Designing a two-helix minibinder against a Comamonas DUF1367 protein

A leucine on one of the target's helices is the landmark of this site, with both helices of the starting minibinder closing around it. The target is a DUF1367 family protein from Comamonas, possibly just one domain of it. Every structure and binding effect here comes from computation, and none is measured.

Target sequence: MAGIQIVRNPSVQASPADRDVAMRVLLGHIDGLGEDNRKSWRRFLRRLLALEPGGIVEINTKQARLGWYHRKHMALELAFFNTQDKFPQFDRFRDWLKLGAGHVDWVPTINGMVPLPKSTSYSSMEQGEMERFHGHFVDFMRTDYAGTTLWPHLSQTQRIDMVEGILGGFDE

Starting binder: KKLSEEEKAEEFDDLKKMFRRFAKAALKKFEETPDPEDYDKVRKKLRERGKELRKIFREVMKELR

Structure prediction before any mutation:
Amino acid sequence: MAGIQIVRNPSVQASPADRDVAMRVLLGHIDGLGEDNRKSWRRFLRRLLALEPGGIVEINTKQARLGWYHRKHMALELAFFNTQDKFPQFDRFRDWLKLGAGHVDWVPTINGMVPLPKSTSYSSMEQGEMERFHGHFVDFMRTDYAGTTLWPHLSQTQRIDMVEGILGGFDE
Amino acid sequence: KKLSEEEKAEEFDDLKKMFRRFAKAALKKFEETPDPEDYDKVRKKLRERGKELRKIFREVMKELR
């Protein structure tokens, strides 16, 4: 997605009172999601309204579906966790998923490179990274290894049915 | 108290539907949470709700052998 370049019109002056009204009206309709984003949004708007005549700002936006992908992924993680007893602790299950999906940092040790699970928090991932991780997670859950690990007492057909049955409620 | 193959298939099908419904309910709960910083709290609550599903899963697995 290309950035949007905007410019302060050099032929227009706005009084401090006009800027205050514009800020109040805009924040009444659009504000940051959560405290940190509210601070960042308000700081950006103050800078935008304080541009010198002819000043240029480039705006880049993330894709609209990042929040949906993250929420979908969290819901699926919980659903799969509840289907198995191999990993009784949720954090161990998530680490196993991350390793299987390749969502890791490689760290040098005395015994060579070792993978460590990375964060999947909403604030730590851009849209493309979340889409790739989710895709790899789905691929990992479809492997014979994952099915054998989680459901050793199910047949191959039942393992496939379990995975597809849970995933089937989601378009992507 | 052995189940027929048809009864086992029905039990397994019901189990799959139960987990799919849980996944959809979890998604809806996250969608209803406006602040992403609250997602860990919501996730913990959903894990507690999932404990009953895990009990049902164990019971069904005993019946499926």

That leucine is the target's Leu78. The binder ends at position 65, and every target residue named below is numbered higher. Each step makes substitutions in the best binder so far, which I call the template, and is judged against it.

Step 1. A variant with Ala23 to Val, Tyr39 to Val, Arg43 to Tyr and Met61 to Leu is set against the template, and its predicted binding is inferior. No reliable pose emerges, so only the old contacts offer clues. Tyr39 hydrogen-bonds to the target's Arg71, which valine's side chain cannot do, and Ala23 sits against Phe170, where extra bulk may not fit. Any of the four could be responsible.

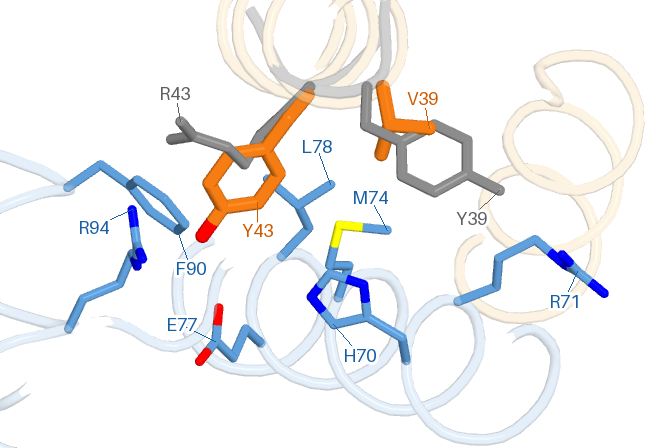
Arg43 to Tyr and Tyr39 to Val, overlaid on the earlier pose near Arg71, Leu78 and Arg94, with old side chains gray, new ones orange and target residues blue. Dashes in these pictures mark polar contacts in a single prediction; only those that persist from model to model count as bonds in the text.

Step 2. When Phe19 to Pro, Ala23 to Ile, Glu31 to Asp and Asp35 to Met are modeled together, the complex is greatly destabilized and its geometry is uncertain. The template's Phe19 lies against the target's Asn82, Thr83 and Ile166. Proline cannot donate a backbone hydrogen bond, so disruption of the first helix is a plausible cause, though it is not tested alone.

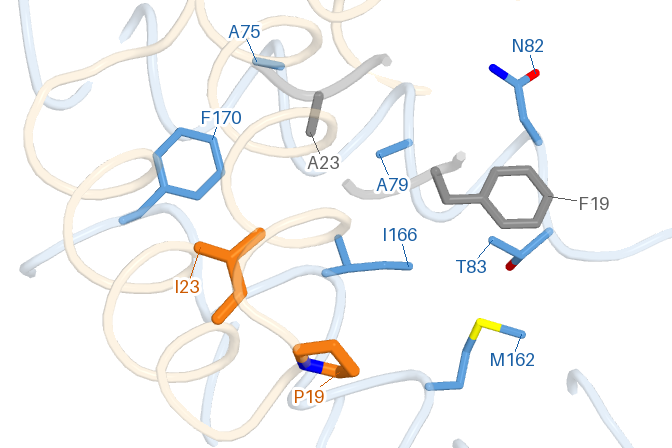
Phe19 to Pro and Ala23 to Ile, overlaid on the earlier pose near Asn82, Ile166 and Phe170.

Step 3. What Arg47 to Pro does to predicted binding is reduce it sharply. Arg47 rests on the target's Leu78 and Phe90, and the variant cannot be placed with confidence. Proline probably both removes that packing and distorts the second helix.

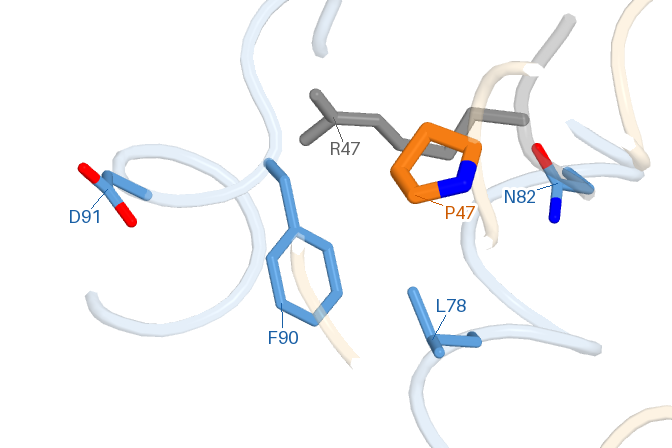
Arg47 to Pro, with the target's Leu78 and Phe90.

Step 4. Under Phe57 to Ile, the interface is expected to become weaker. The template's ring covers the target's Thr83, Gln84 and Trp151. There is no trustworthy new pose, but I infer that a shorter, branched side chain cannot replace that flat surface, even though it is hydrophobic.

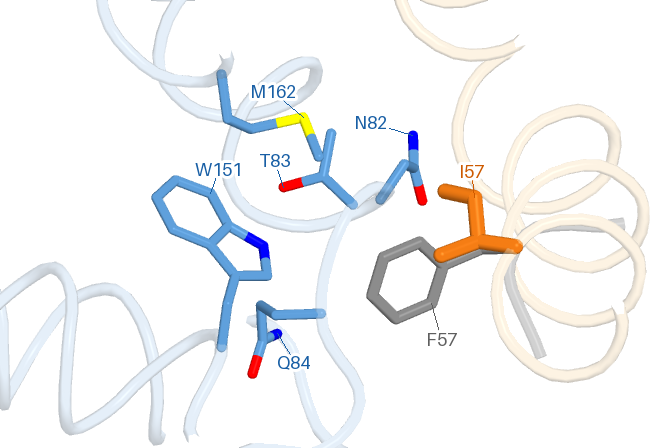
Phe57 to Ile, with the target's Thr83, Gln84 and Trp151.

Step 5. Combining Phe12 to His, Lys16 to Glu, Arg47 to Asp and Phe57 to Leu is predicted to impair binding. The pose is unresolved and there are several suspects. Position 12 becomes more polar beside the target's Leu154 and Met162, position 16 brings a negative charge toward Asp161, and position 57 again loses its ring.

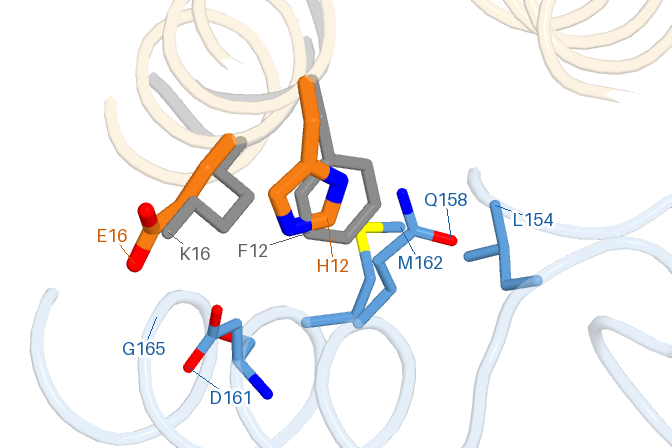
Phe12 to His and Lys16 to Glu, with the target's Leu154, Asp161 and Met162.

Step 6. Phe22 to Leu, Leu27 to Ile, Asp35 to Glu and Leu46 to Ser, compared as a set with the template, give far inferior predicted binding. Phe22 and Leu46 both contact the target's Leu78, so shrinking them together may leave it poorly covered. Without a dependable pose or separate tests, that remains a guess.

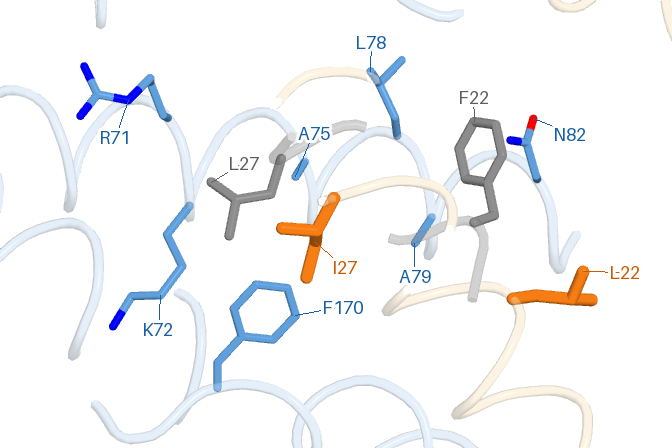
Phe22 to Leu and Leu27 to Ile, overlaid on the earlier pose near Arg71, Leu78 and Phe170.

Step 7. When Glu31 to Tyr and Arg47 to Trp are modeled, the complex is destabilized, and no clear pose results. Glu31 normally touches the target's Arg71, while Arg47 lies along Leu78 and Phe90. Rigid rings may fit poorly where flexible chains sit, but either substitution could be the cause.

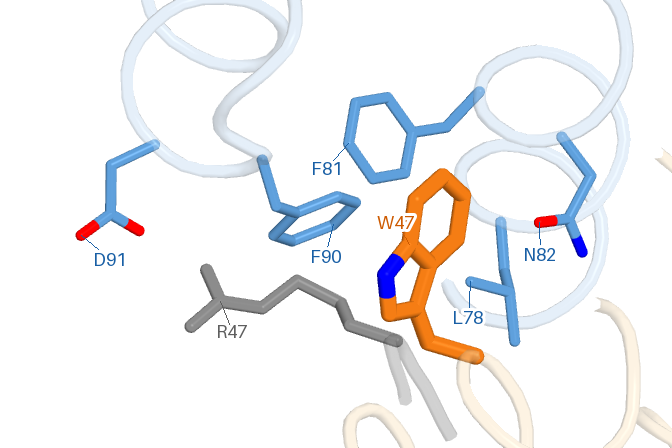
Arg47 to Trp, with the target's Leu78, Phe81 and Phe90.

Step 8. The predicted effect of Phe30 to Thr is to reduce binding. Phe30 spans the target's Arg71, Met74 and Leu78. The variant's placement is uncertain, but threonine is presumably too short to cover that stretch of helix.

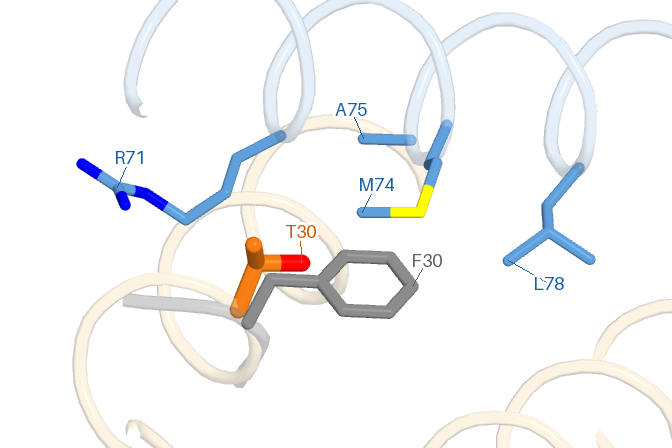
Phe30 to Thr, overlaid on the earlier pose near Arg71, Met74 and Leu78.

Step 9. Under Arg43 to Ser, the modeled interface becomes stronger. Arg43 contacts the target's Leu78 and Phe90, but it also holds a positive charge close to Arg94. Serine only grazes the surface, so relief of that repulsion is the likely benefit. Nearby, the binder's Arg47 takes over from Arg54 in packing against Phe81. This variant becomes the template.

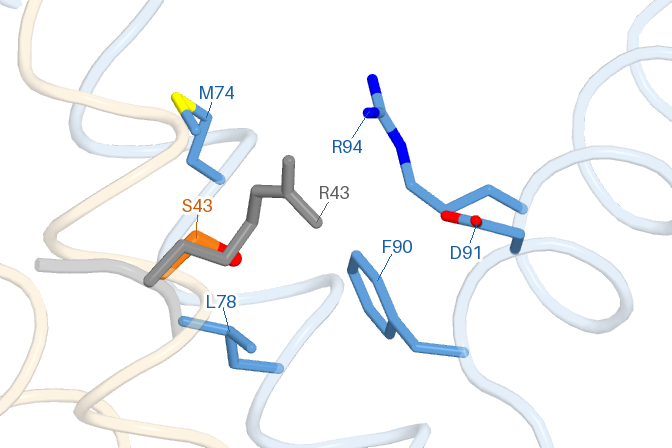
Arg43 to Ser, with the target's Leu78, Phe90 and Arg94.

Step 10. Tyr39 to Gln is expected to impair binding severely. The tyrosine lies against the target's Arg71 and Met74 and hydrogen-bonds to the former. Glutamine can hydrogen-bond too, which suggests that the ring's shape and reach matter, although there is no convincing pose to check.

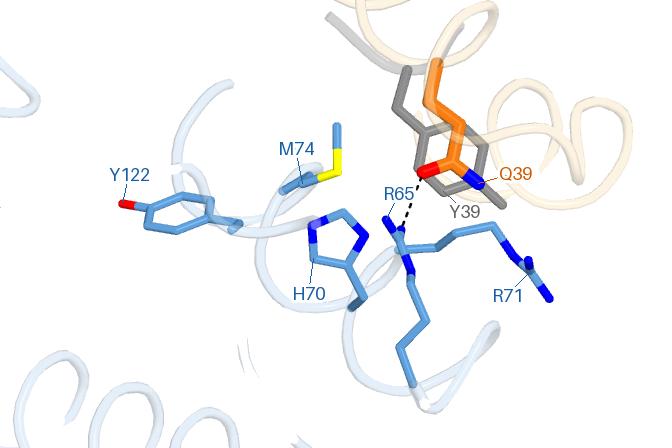
Tyr39 to Gln, with the target's Arg71, Met74 and Tyr122.

Step 11. A variant with Phe19 to Ala, Leu27 to Phe, Ser43 to Glu and Phe57 to Tyr is set against the template, and its predicted binding is far superior. Glu43 forms a salt bridge with the target's Arg94 and packs against Met74, Leu78 and Phe90. Phe27 adds Lys72 to its contacts with Arg71 and Phe170, and Tyr57 extends to Asp85. Ala19 keeps only Ile166, while the binder's Leu53 takes up Asn82 and Thr83, perhaps using the vacated space. The credit cannot be divided, and all four are carried forward.

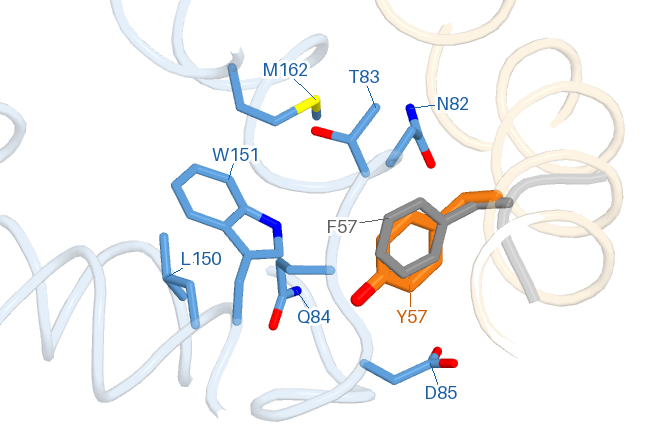
Phe57 to Tyr, with the target's Thr83, Gln84, Asp85 and Trp151.

Step 12. When Phe27 to Met, Glu31 to Lys, Tyr57 to Phe and Arg65 to Asn are modeled, the complex is strongly destabilized. The contacts do not explain this: positions 27 and 57 keep their partners, and Asn65 even gains a hydrogen bond to the target's His153. Losing the ring at 27, or placing a lysine near Arg71, might contribute.

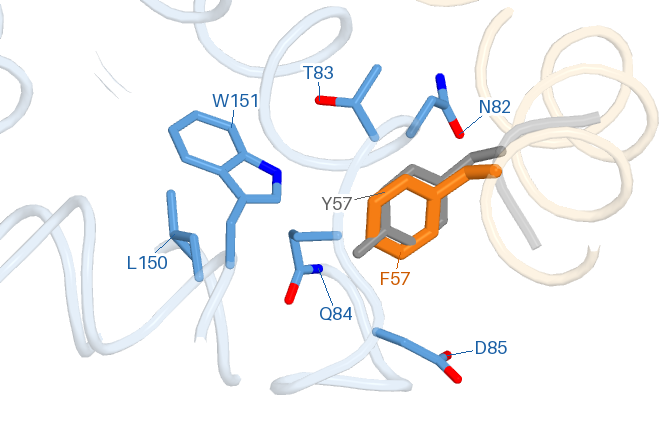
Tyr57 to Phe, with the target's Thr83, Asp85 and Trp151.

Step 13. What Lys16 to Ala plus Arg54 to Lys does to predicted binding is essentially nothing. Salt bridges to the target's Asp161 and Asp85 both disappear, while Lys54 hydrogen-bonds to the backbone of Phe81 and Gln84. Those bridges seem dispensable, unless the two substitutions offset each other. The template stays.

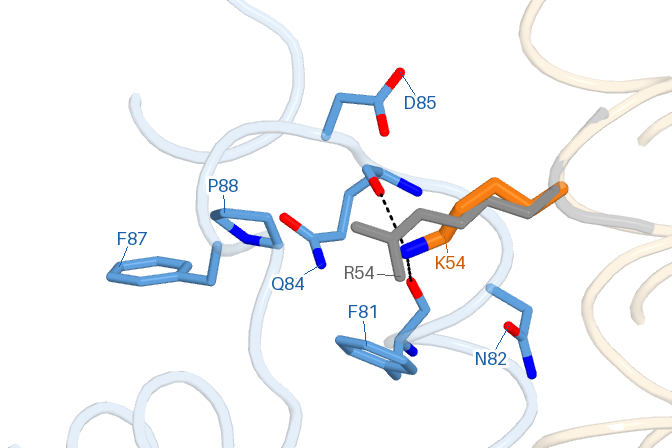
Arg54 to Lys, with the target's Phe81, Gln84 and Asp85.

Step 14. Under Arg20 to Glu, Phe22 to Met, Arg54 to Ser and Leu64 to Val, the interface is expected to become much weaker. Arg20 and Arg54 hydrogen-bond to the target's backbone at Gly165 and Gln84, respectively. Glutamate cannot donate such a bond and serine is probably too short, while position 22 also loses its ring beside Leu78. No credible pose is available to separate these effects.

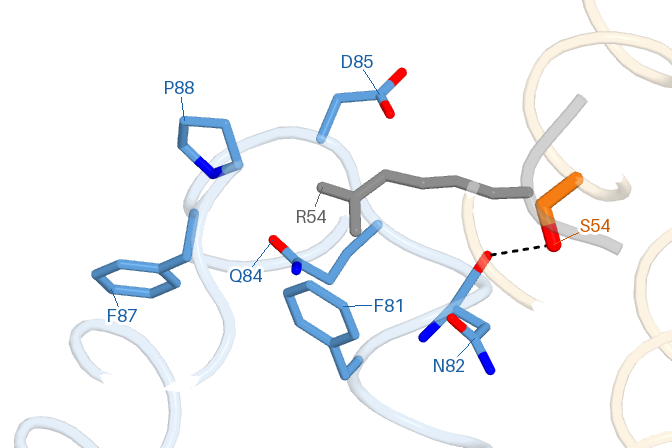
Arg54 to Ser, with the target's Phe81, Gln84 and Asp85.

Step 15. Lys16 to Ile together with Phe30 to Tyr is predicted to improve binding. Ile16 gives up the salt bridge to the target's Asp161 but still packs there and on Met162, and adds Gly165, whose lack of a side chain leaves room for close nonpolar contact. Tyr30 stays against Arg71 and Met74 but leaves Leu78. Elsewhere, the binder's Ala23 regains Phe170, and Arg54 regains a hydrogen bond to the Phe81 backbone. Neither substitution is tested alone, and both join the template.

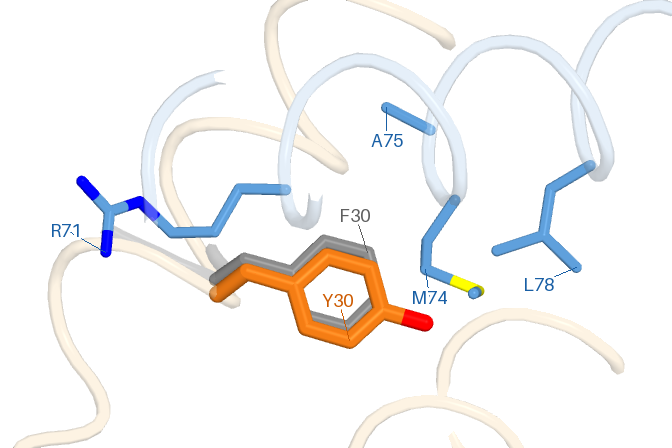
Phe30 to Tyr, with the target's Arg71, Met74 and Leu78.

Step 16. Phe12 to Glu, Phe27 to Leu, Glu31 to Leu and Arg47 to Lys, taken together, give predicted binding far inferior to the template's. The pose is uncertain. Glu12 would put a charge against the target's nonpolar Leu154 and Met162, and Leu27 gives up a ring that now touches Trp68, Arg71, Lys72 and Phe170. Both look costly, though neither is isolated.

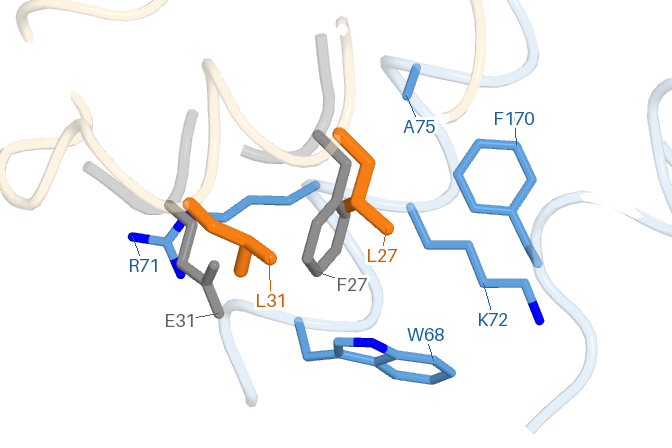
Phe27 to Leu and Glu31 to Leu, with the target's Trp68, Arg71, Lys72 and Phe170.

Step 17. When Tyr57 to Phe is modeled alone, the complex is about as stable as before. Phenylalanine keeps the contacts with the target's Thr83, Gln84, Asp85 and Trp151. The ring appears to matter more than the hydroxyl, which also suggests that the large shifts in steps 11 and 12 come mainly from other positions. The template keeps Tyr57.

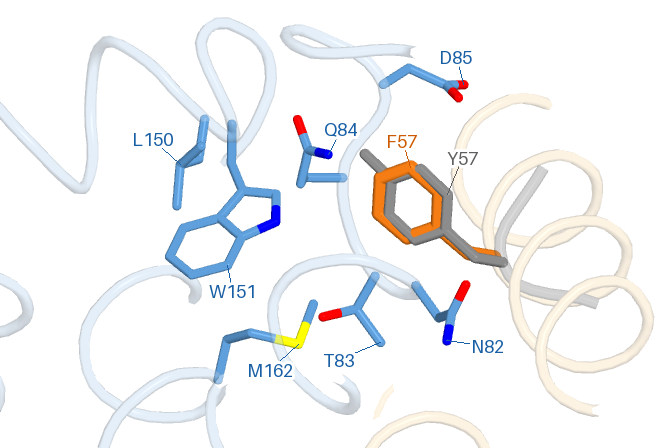
Tyr57 to Phe, with the target's Thr83, Gln84, Asp85 and Trp151.

Step 18. Pro34 to Asp with Arg54 to Lys has essentially no effect on predicted binding. Position 34 is in the binder's loop and makes no lasting target contact with either side chain. Lys54 again loses the Asp85 salt bridge while hydrogen-bonding to the backbone of Phe81 and Gln84, so those backbone bonds look like the more useful feature. Neither substitution is kept.

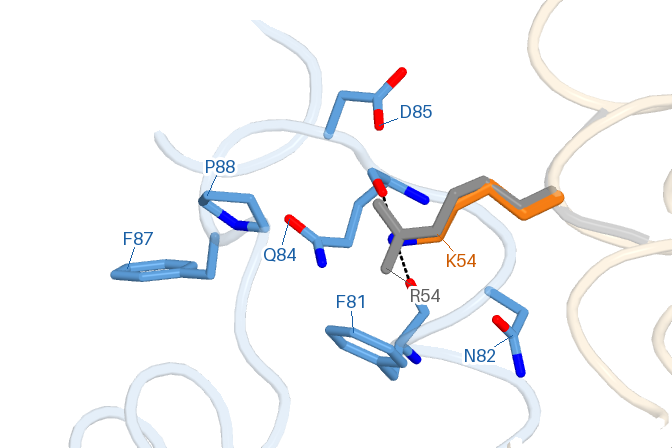
Arg54 to Lys, with the target's Phe81, Asn82, Gln84 and Asp85.

Step 19. Under Thr33 to Ala, the modeled interface becomes neither appreciably stronger nor weaker. This loop position has no steady contact with the target before or after, and the template is unchanged.

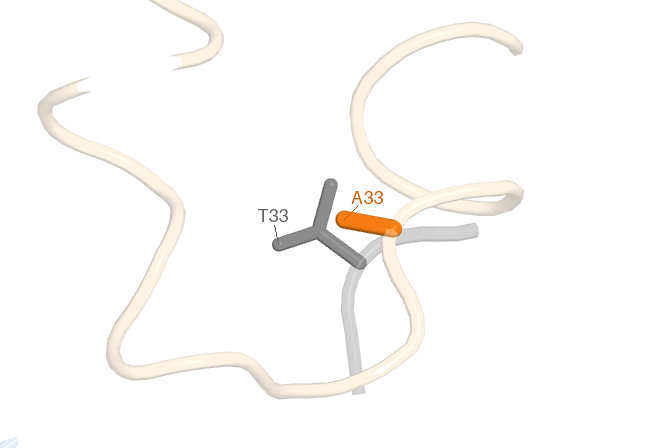
Thr33 to Ala, with no target residue close enough to draw.

The best design overall is the template from step 15, which is predicted to bind far better than the start and has a confidently modeled interface. Relative to the start, it carries Lys16 to Ile, Phe19 to Ala, Leu27 to Phe, Phe30 to Tyr, Arg43 to Glu and Phe57 to Tyr.

Final binder: KKLSEEEKAEEFDDLIKMARRFAKAAFKKYEETPDPEDYDKVEKKLRERGKELRKIYREVMKELR

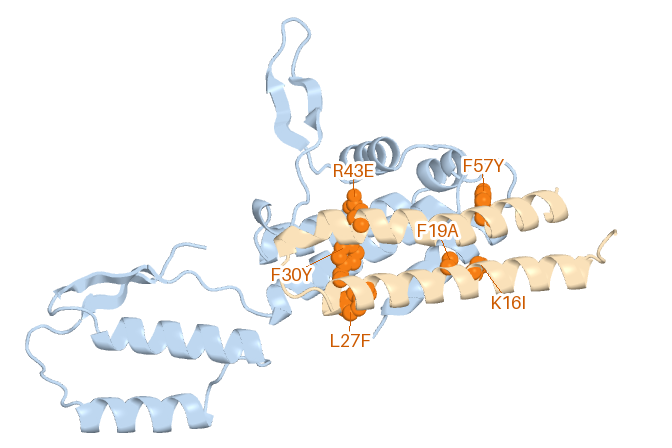
The whole final complex, with the target pale blue, the binder pale orange and the side chains that differ from the start as orange spheres.

So what does this target want? The predictions favor aromatic rings at binder positions 30 and 39, around the target's Arg71, and at 57, against Trp151, where phenylalanine and tyrosine do about equally well. They also favor removing the positive charge at 43, opposite Arg94, and the best design has a glutamate there. Single substitutions support each of those preferences, though glutamate itself is only seen in combination.

With less certainty, since the evidence comes from grouped substitutions, the predictions favor Phe27 against Phe170, Phe12 and Ile16 around Met162, Phe22 and Leu46 over Leu78, and small side chains at 19 and 23. Long, positively charged hydrogen-bond donors at 20 and 54 suit the target's exposed backbone, with arginine or lysine serving at 54. Arg47 is worth keeping against Phe90, while loop positions 33 and 34 tolerate the changes tried. The things to avoid are proline within the helices, polar or charged residues at 12, a positive charge facing Arg94, and nonaromatic replacements for the rings at 30, 39 and 57.